# HxlR nanobody design log

The target is HxlR, an HTH-type transcriptional activator from Bacillota.

Target sequence, numbered sequentially: MGQRKESDNIRCPLEYGLKIFGSRWNARIICVLSAKEVLRYSELRKQIGNITDAVLAASLKSLIESEIVVRKSYDEVPPRVEYSLSEKGASVVPIIQSICKWSGIFYKL

Starting nanobody, also numbered sequentially along the chain shown: QVQLQESGGGLVQPGGSLRLSCAASGSTSTIGFMGWYRQPPGKQREWVATIGFRGRAEYADSVKGRFAISRDNAKNTVYLQMNDLKPEDTAVYYCNARGTRDDSWGQGTQVTVSS

Predicted complex (target, then binder):
Amino acid sequence: MGQRKESDNIRCPLEYGLKIFGSRWNARIICVLSAKEVLRYSELRKQIGNITDAVLAASLKSLIESEIVVRKSYDEVPPRVEYSLSEKGASVVPIIQSICKWSGIFYKL
Amino acid sequence: QVQLQESGGGLVQPGGSLRLSCAASGSTSTIGFMGWYRQPPGKQREWVATIGFRGRAEYADSVKGRFAISRDNAKNTVYLQMNDLKPEDTAVYYCNARGTRDDSWGQGTQVTVSS
Repeated sequence: MGQRKESDNIRCPLEYGLKIFGSRWNARIICVLSAKEVLRYSELRKQIGNITDAVLAASLKSLIESEIVVRKSYDEVPPRVEYSLSEKGASVVPIIQSICKWSGIFYKL
Repeated sequence: QVQLQESGGGLVQPGGSLRLSCAASGSTSTIGFMGWYRQPPGKQREWVATIGFRGRAEYADSVKGRFAISRDNAKNTVYLQMNDLKPEDTAVYYCNARGTRDDSWGQGTQVTVSS
């Protein structure tokens, strides 16, 4: 694979996947949205816990740019904004679940 | 690039039912939310119902208990079952698909509730 984007440093399909679900924050966001399906920002932050607004906002921006998460704003007063997985984002969930299964053999929580 | 094709509109008597369908095609992997909006005669477009990829549905207060949105992800199709229709439900109903980059809209289907 060539180096199409030097700033992203993605060289092969594995590295693309690791960019998306290799971050603990990205993986947690995907899992929470898979379980709760649709959440507002404050609900998502609460479900993840122990995350700053700066980190959550940056992770959501990255996941939206990677087409994993979808943001929907409703024309209401006050405005309501919700987050969900796209179809592409939902397809990541079994991969994360396999990682959890493998890790559970070796790591005791 | 998502294209939306609506169907199922028509004329119905008060108390009647209609089922709207909307099939999505094109770059559908980026879709997260699908839904329905409506534009009553002489009024602004208003939100009716939204359904997330996993099937969680939300409704405007004016239609709760009478309308049911559902989705078949294998067919990339969203449905709106409209029961106990009232004259104030008369509108052009638009299908909407919210993707990661923008919204896609159908051309609309007319629903008329008249005695």

Every structure and every binding outcome on this page was computed; none was measured in the lab.

## 1. Arg54Ser + Thr100Leu

Once Arg54Ser + Thr100Leu was in the sequence, predicted affinity was far lower than for the reference, which at this point was the starting design. Arg54, in the binder's CDR2, had hydrogen-bonded to the target's Ser34 and packed against its Glu37. Thr100, in CDR3, had rested on the target's Glu67. The variant could not be placed reliably on the target, so its new contacts are unknown. Serine is smaller than arginine and has no charge to offer Glu37, which may have contributed, but the two replacements were not separated. The reference stayed as it was.

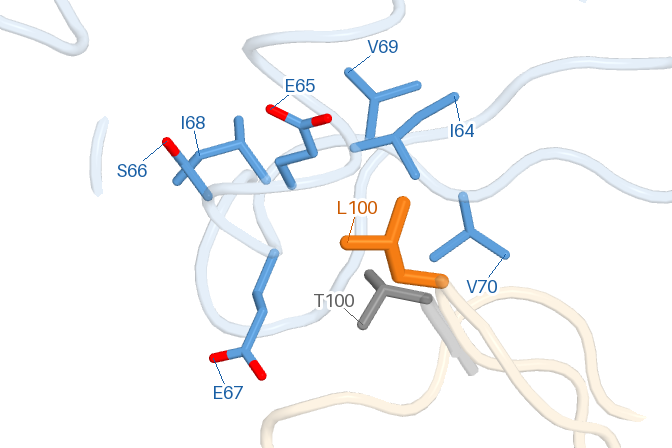
Thr100Leu laid onto the earlier design's pose, with the old side chain in gray, the new one in orange and target residues, including Glu67, Val69 and Val70, in blue. These views use one predicted model apiece and draw its polar contacts as dashes; the discussion ignores those that don't recur across predictions.

## 2. Gly32Met + Gly99Pro

Entry note: the Gly32Met + Gly99Pro variant was predicted to bind the target far less tightly than the reference. Gly32, in CDR1, had only brushed the target's Val70, Leu85 and Ser86, and Gly99, in CDR3, had grazed Val70. No trustworthy placement came out for the variant. Both new residues are bulkier than glycine, so crowding at these close approaches is a plausible cause, though the pair does not show which replacement mattered more. Neither was carried forward.

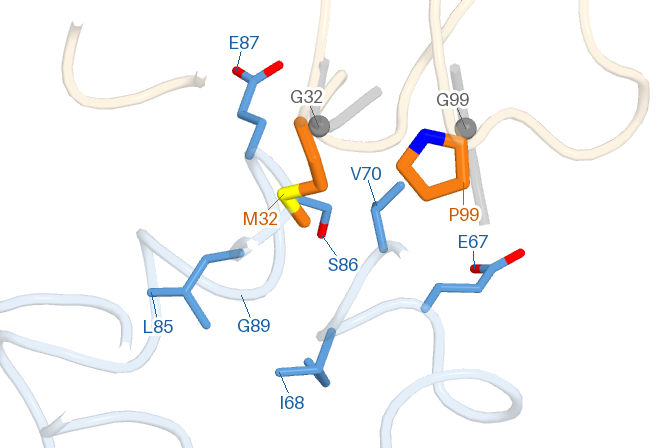
Gly32Met and Gly99Pro laid onto the earlier design's pose, near target residues Val70, Leu85 and Ser86.

## 3. Arg56Phe + Gly99Val

Predicted affinity for the target after Arg56Phe + Gly99Val: strongly reduced. Arg56, in CDR2, had been well anchored in the reference. Its backbone hydrogen-bonded to the target's Glu37, its side chain hydrogen-bonded to the backbone of Val38, and it packed against both residues. Gly99 had made only a slight approach to Val70. The model did not settle on a dependable arrangement for the variant. Phenylalanine has neither arginine's charge nor its hydrogen-bonding side chain, which probably suited this spot badly, but Gly99Val may share the blame. The reference was kept.

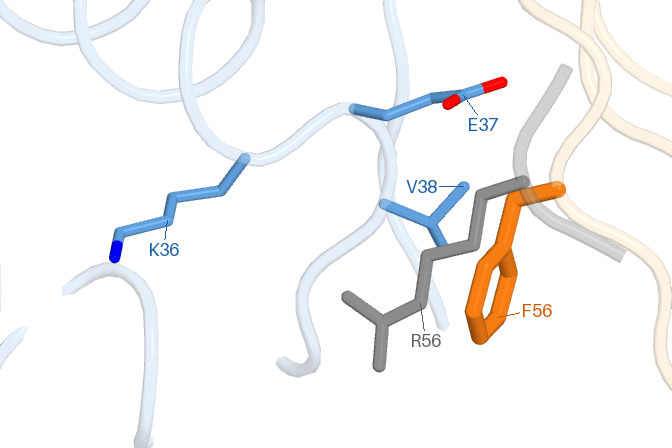
Arg56Phe, shown with target residues Lys36, Glu37 and Val38.

## 4. Arg98Ala

When Arg98Ala was introduced, the modelled complex was tighter, and the variant became the new reference. Arg98, in CDR3, had packed on the target's Val70 and Lys72, and its side chain had hydrogen-bonded to the backbone of Arg71. Ala98 kept only the packing on Lys72. Meanwhile the binder's Asp103, also in CDR3, gained a salt bridge with Lys72. A likely reason for the gain is charge: a positive side chain was removed from beside a positive target residue, leaving the lysine to an acidic partner.

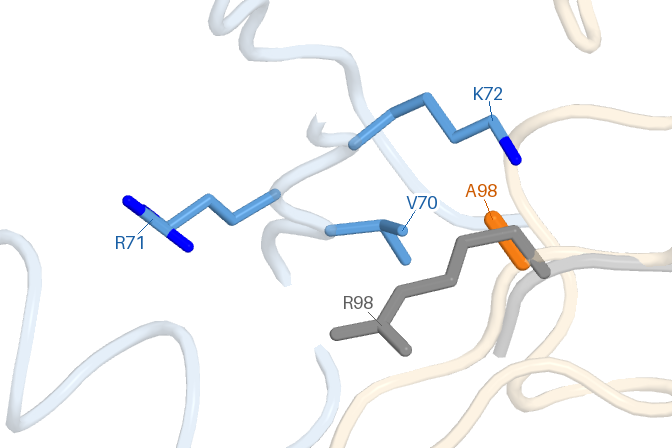
Arg98Ala, shown with target residues Val70, Arg71 and Lys72.

## 5. Phe53Lys + Asp103Tyr

As far as binding the target went, Phe53Lys + Asp103Tyr was predicted to be strongly detrimental. Phe53, in CDR2, had packed on the target's Glu87 and Ala90, while Asp103 had held its salt bridge with Lys72. The variant had no pose firm enough to read contacts from. Tyrosine carries no negative charge with which to pair with Lys72, so losing that salt bridge may be part of the explanation. How much Phe53Lys contributed cannot be told from the pair. Both replacements were dropped.

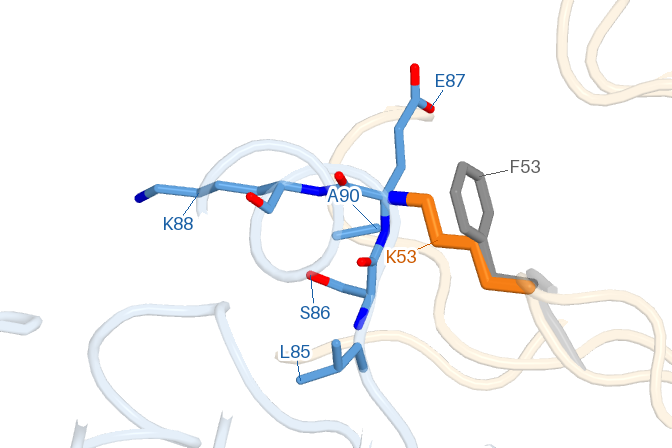
Phe53Lys laid onto the earlier design's pose, near target residues Glu87, Lys88 and Ala90.

## 6. Arg54Leu

With Arg54Leu, computed binding came out stronger than for the reference, and the replacement was carried forward. Arg54 had hydrogen-bonded to the target's Ser34 and packed on Glu37. Leu54 gave up the hydrogen bond but packed on both residues. Leucine is hydrophobic and costs less to bury than a charged arginine, which may be why packing served better here than the polar contact did.

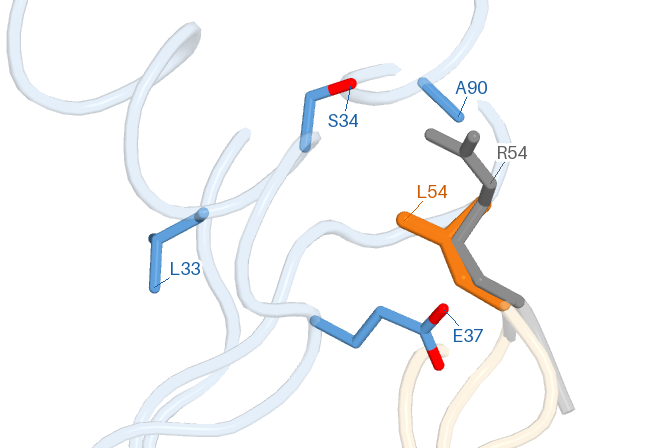
Arg54Leu, shown with target residues Leu33, Ser34, Glu37 and Ala90.

## 7. Thr100Ala

Once Thr100Ala was in the sequence, predicted affinity was about unchanged. Thr100 had packed on the target's Glu67. Ala100, although smaller, still packed there and also reached Ile64, in a nearby helix. The side chain's hydroxyl therefore seems to have mattered little at this position. With nothing gained, the reference kept its threonine.

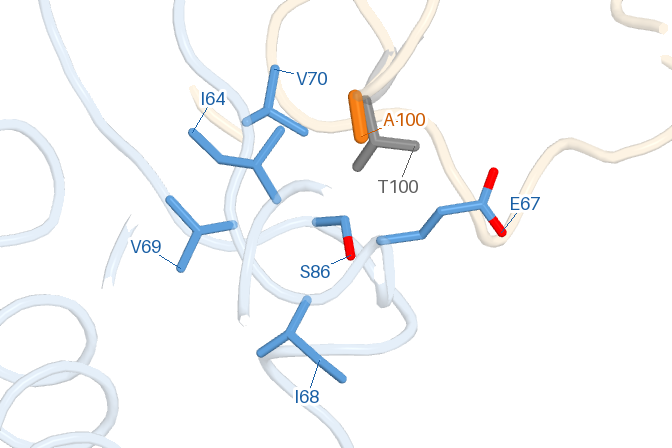
Thr100Ala, shown with target residues Ile64, Glu67 and Val70.

## 8. Arg101Lys + Asp103Glu

Entry note: the Arg101Lys + Asp103Glu variant was predicted to bind the target more tightly than the reference, and it took over that role. In the reference, Arg101 of CDR3 had no lasting contact with the target, although it had paired with Glu67 in the starting design. Lys101 packed on Glu67 and formed a salt bridge with it. Glu103 preserved the salt bridge that Asp103 had made with Lys72. In CDR2, the binder's Thr50 also came to pack on Lys72. The regained charge pairing at Glu67 is a reasonable explanation, but the two replacements arrived together and cannot be credited separately.

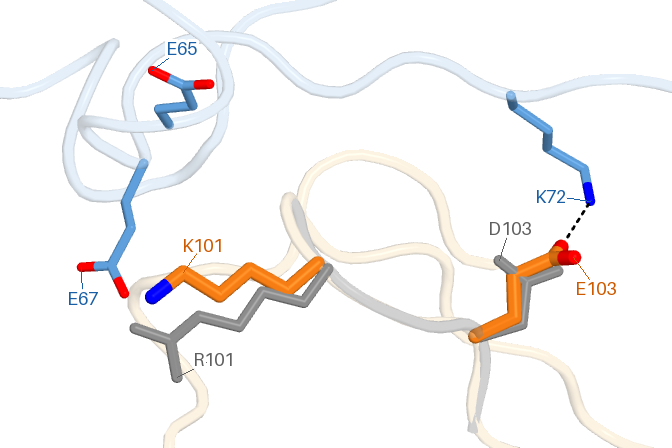
Arg101Lys and Asp103Glu, shown with target residues Glu65, Glu67 and Lys72.

## 9. Gly32His + Gly55His

Predicted affinity for the target after Gly32His + Gly55His: strongly reduced. Gly32, in CDR1, had lain close to the target's Val70, Leu85 and Ser86 without really packing on them, and Gly55, in CDR2, had been similarly near Glu37. The computed complex was too uncertain to show where the histidines went. Histidine is much larger than glycine, so a lack of room at one site or both is the simplest inference. The reference kept both glycines.

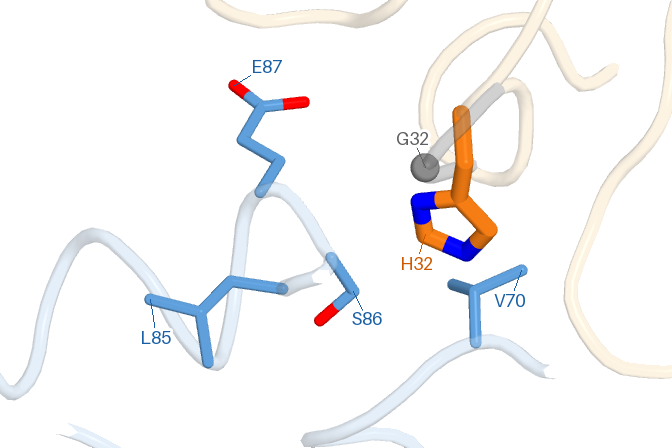
Gly32His, shown with target residues Val70, Leu85, Ser86 and Glu87.

## 10. Gly99Ser

When Gly99Ser was introduced, the modelled complex was no different in strength, to a close approximation. Gly99 had made a marginal approach to the target's Val70, and Ser99 did the same. Serine is small, which probably explains why this CDR3 position accepted it. The replacement was not carried forward.

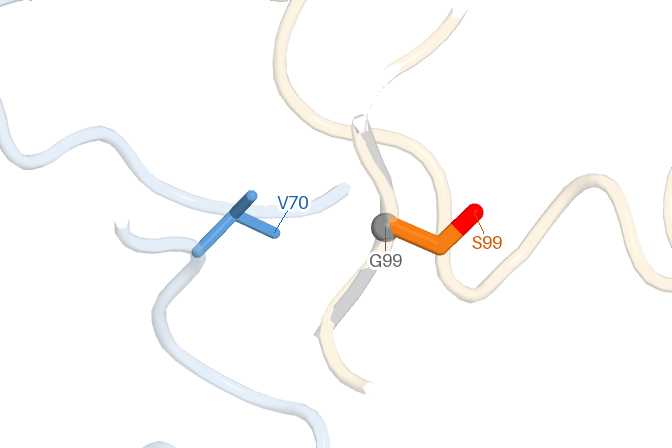
Gly99Ser, shown with target residue Val70.

## 11. Gly52Ala + Glu58Arg

As far as binding the target went, Gly52Ala + Glu58Arg was predicted to be beneficial, and the variant became the reference. Both positions are in CDR2. Ala52 stayed in the same light touch with the target's Val38 and Ser84 as Gly52 had. At position 58 the charge was reversed. Glu58 had formed a salt bridge with Arg80 while sitting near the like-charged Glu82; Arg58 formed its salt bridge with Glu82 instead and packed on Arg80, despite the like charge there.

Nearby, the backbone of Gly55 gained a hydrogen bond to Glu37, and the side chain of Arg56 gained one to the backbone of Lys36. Trp47, in the framework, no longer packed on Arg80. The contacts at position 58 simply traded one charge pair for another, so they do not fully explain the gain, and the share due to Gly52Ala is unknown.

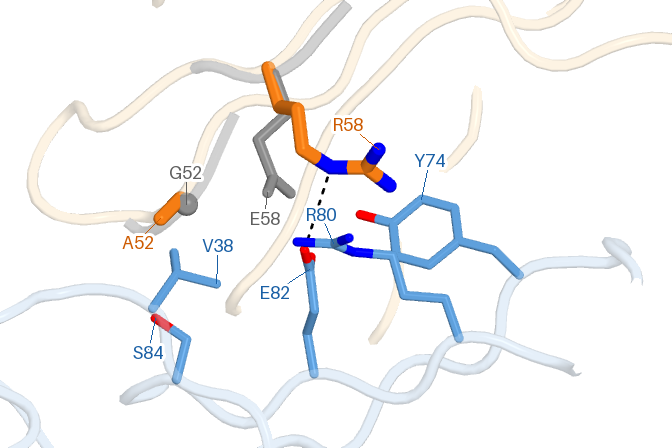
Gly52Ala and Glu58Arg, shown with target residues Val38, Arg80, Glu82 and Ser84.

## 12. Thr100Ser

With Thr100Ser, computed binding came out about equal to the reference. Thr100 had been packing on the target's Glu67 and Val70. Ser100 packed on Ile64 and Glu67, and its side chain hydrogen-bonded to the backbone of Val69. The binder's Lys101 also came to pack on Glu65. These additions brought no predicted benefit, perhaps because the smaller serine gave up the packing on Val70. Threonine remained in the reference.

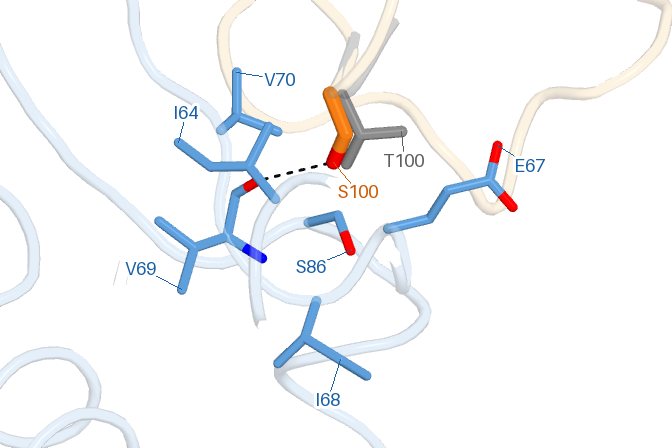
Thr100Ser, shown with target residues Ile64, Glu67, Val69 and Val70.

## 13. Thr30Met

Once Thr30Met was in the sequence, predicted affinity was about unchanged. Thr30, in CDR1, had packed on the target's Glu67, and Met30 did likewise. Elsewhere, the side chain of Arg56 lost its hydrogen bond to the backbone of Lys36. Methionine offers more bulk but no charge to pair with Glu67, which may be why the larger side chain brought no advantage. The reference did not change.

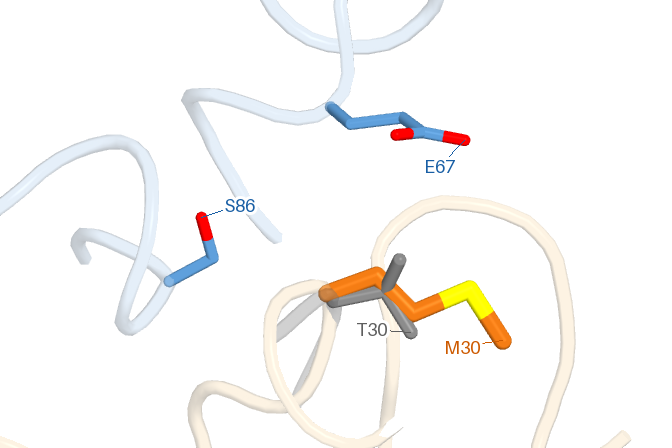
Thr30Met, shown with target residues Glu67 and Ser86.

## 14. Ser29Trp

Entry note: the Ser29Trp variant was predicted to bind the target about as tightly as the reference. Ser29, in CDR1, had met the target through backbone-to-backbone hydrogen bonds with Glu87 and Lys88. Trp29 retained them, added a hydrogen bond to Glu67 and packed on Lys88. The contacts alone would suggest a gain, and they do not explain why none was predicted. Ser29 was kept.

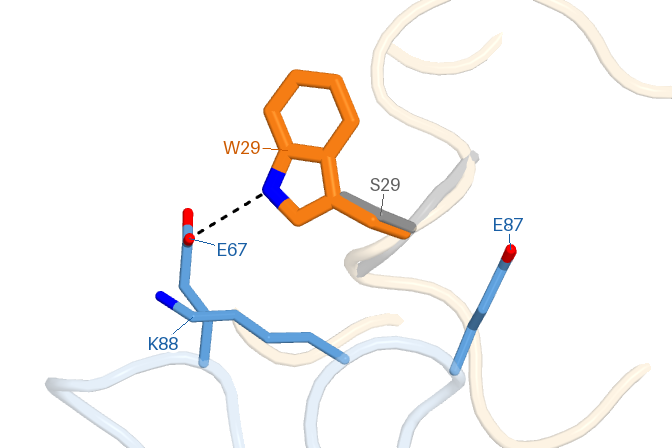
Ser29Trp, shown with target residues Glu67, Glu87 and Lys88.

## 15. Ser29Gln + Leu54Pro

Predicted affinity for the target after Ser29Gln + Leu54Pro: reduced. Gln29 kept the backbone hydrogen bonds with the target's Glu87 and Lys88 and also packed on Lys88. Pro54 still packed on Glu37 but no longer on Ser34. Elsewhere in CDR2, Thr50 stopped packing on Lys72, and the backbone of Gly55 lost its hydrogen bond to Glu37. These losses make Leu54Pro the likelier culprit, perhaps because proline is more rigid than leucine, but the replacements were not tested apart. The reference was retained.

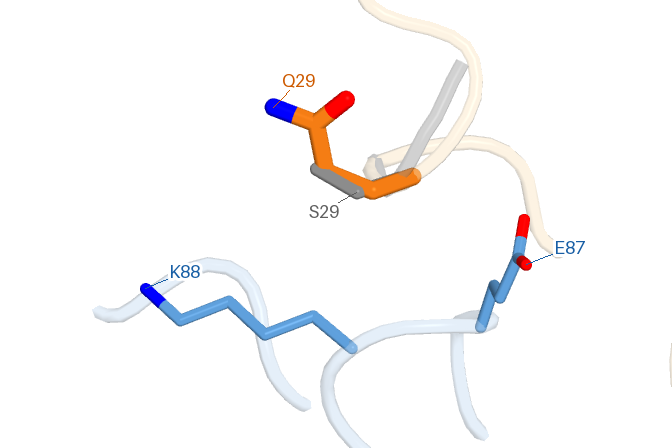
Ser29Gln, shown with target residues Glu87 and Lys88.

## 16. Thr28Ile + Ala52Asp

When Thr28Ile + Ala52Asp was introduced, the modelled complex was far weaker. Thr28, in CDR1, had approached the target's Glu87 only lightly, and Ala52, in CDR2, had done the same with Val38 and Ser84. The variant yielded no clear placement on the target. Aspartate puts a negative charge beside the hydrophobic Val38, a plausible source of trouble, although Thr28Ile cannot be cleared. Neither replacement was carried forward.

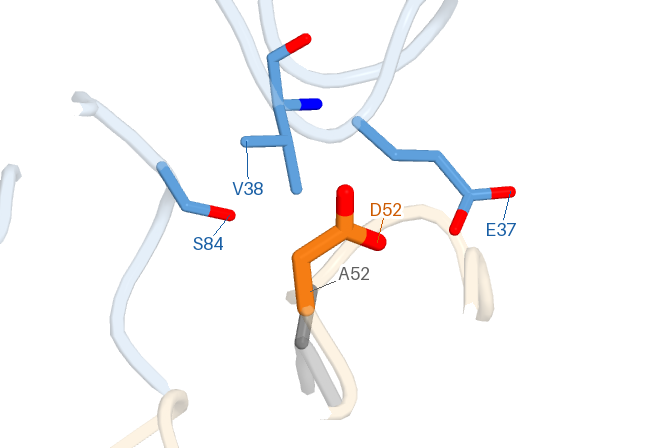
Ala52Asp laid onto the earlier design's pose, near target residues Glu37, Val38 and Ser84.

## 17. Ser29Lys

As far as binding the target went, Ser29Lys was predicted to be neutral. Lys29 preserved the backbone hydrogen bonds with the target's Glu87 and Lys88, packed on Glu87 and formed a salt bridge with it. The opposite charges match, yet no gain followed. One possible reason is that freeing the lysine and glutamate from water cost about as much as their pairing returned. The reference kept Ser29.

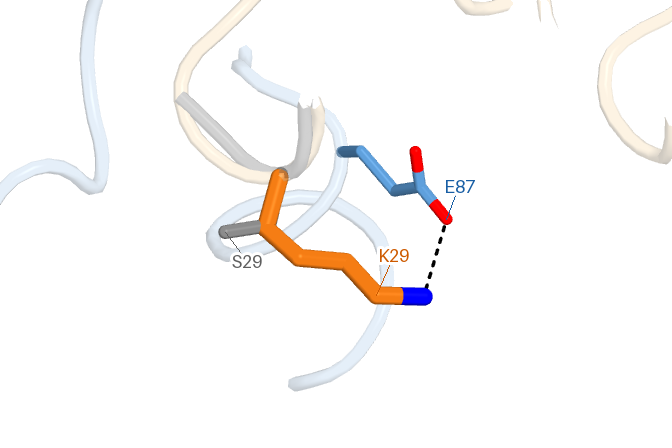
Ser29Lys, shown with target residue Glu87.

## 18. Phe33Gly + Ala98Val

With Phe33Gly + Ala98Val, computed binding came out far weaker than for the reference. Phe33, in CDR1, had packed across the target's Val38, Val70, Lys72, Glu82, Tyr83 and Ser84. Gly33 was left with a faint touch on Val70. Val98 packed on Lys72 as Ala98 had, and Glu103 added packing there. Thr50, however, lost its packing on Lys72 and Tyr74, and Asn96 of CDR3 lost its hydrogen bond to Lys72. The loss of the large aromatic side chain is the most likely cause, though Ala98Val was not tested alone. The reference was unchanged.

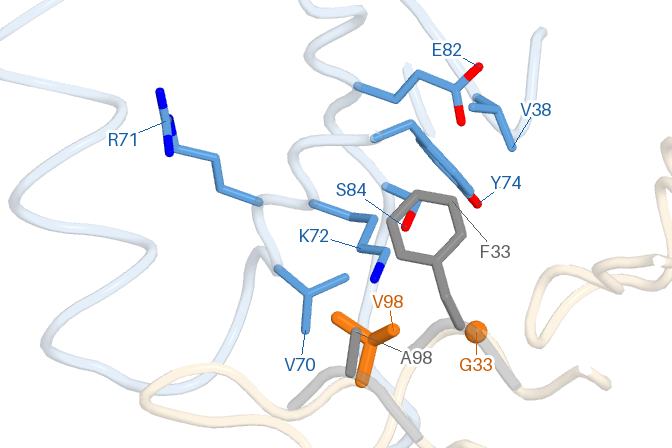
Phe33Gly and Ala98Val, shown with target residues Val38, Val70, Lys72, Glu82 and Ser84.

## 19. Thr100Leu + Lys101Glu

Once Thr100Leu + Lys101Glu was in the sequence, predicted affinity was lower. Leu100 packed on the target's Ile64 and Glu67 but not on Val70, which Thr100 had reached. Lys101 had packed on Glu67 and paired with it in a salt bridge, whereas Glu101 kept no stable contact with the target. Glutamate has the same charge as Glu67, so repulsion probably contributed, but Thr100Leu was present too and its share is unknown. Neither replacement was kept.

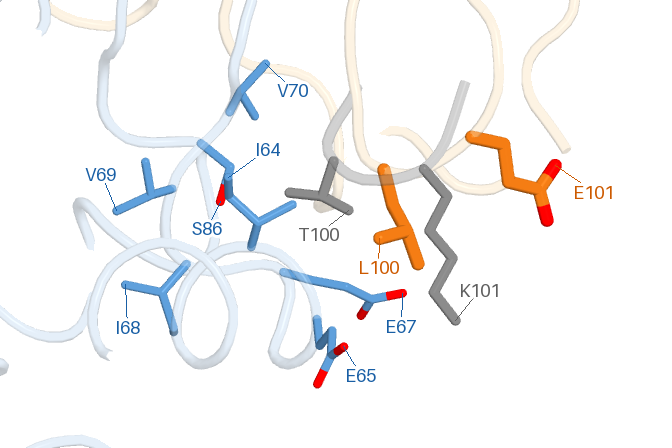
Thr100Leu and Lys101Glu, shown with target residues Ile64, Glu67, Val69 and Val70.

## Final design

The overall best was the variant from round 11. It carried Gly52Ala, Arg54Leu, Glu58Arg, Arg98Ala, Arg101Lys and Asp103Glu, and was predicted to bind far more tightly than the starting nanobody.

Final nanobody sequence: QVQLQESGGGLVQPGGSLRLSCAASGSTSTIGFMGWYRQPPGKQREWVATIAFLGRARYADSVKGRFAISRDNAKNTVYLQMNDLKPEDTAVYYCNAAGTKDESWGQGTQVTVSS

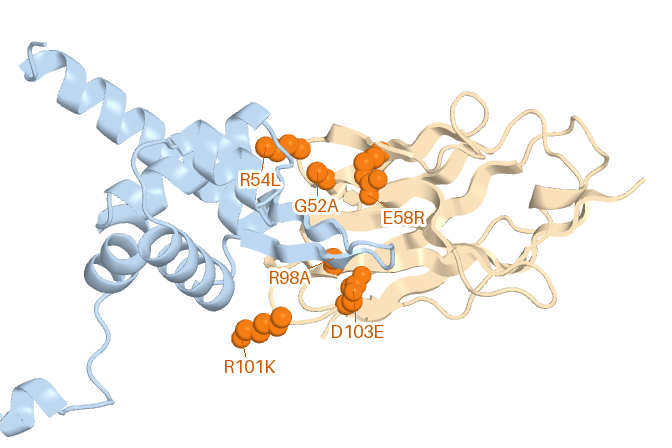
The whole final complex, with the target in pale blue, the binder in pale orange and the side chains that differ from the start as orange spheres.

## What this target wants from a binder

The predictions favored a large aromatic side chain at the center of the interface. Phe33 spanned Val38, Val70, Lys72, Glu82, Tyr83 and Ser84 on the target, and binding fell sharply in the pair that removed it. Phe53, against Glu87 and Ala90, may matter in a similar way, but it was tested only alongside the loss of Asp103.

Around that center, charge should be matched to the target. Lys72 favored an acidic residue at binder position 103 and, as Arg98Ala showed on its own, no arginine at 98. Glu67 appeared to suit a lysine at 101, and Glu82 an arginine at 58, although both arrived in pairs. Arg56 is best left in place for its contacts with Lys36, Glu37 and Val38; the one attempt to replace it failed badly in the predictions, again in a pair.

Position 54 favored leucine, which packs on Ser34 and Glu37; serine and proline appeared only in pairs that did worse. Small residues looked safest where the chains run close. Every pair that enlarged Gly32 was predicted to be far weaker, as was the one that enlarged Gly55. Position 99 tolerated serine, while proline and valine appeared only in failing pairs. Position 52 accepted alanine, but aspartate there is best avoided.

Positions 29, 30 and 100 offered little to gain. Their single replacements were all predicted to be neutral, even when they added contacts. In CDR1, Ser29 and Ile31 reach the target through their backbones, so the shape of that loop probably matters more than the side chain at 29. Leucine at 100 is a doubtful choice, since both pairs containing it did worse.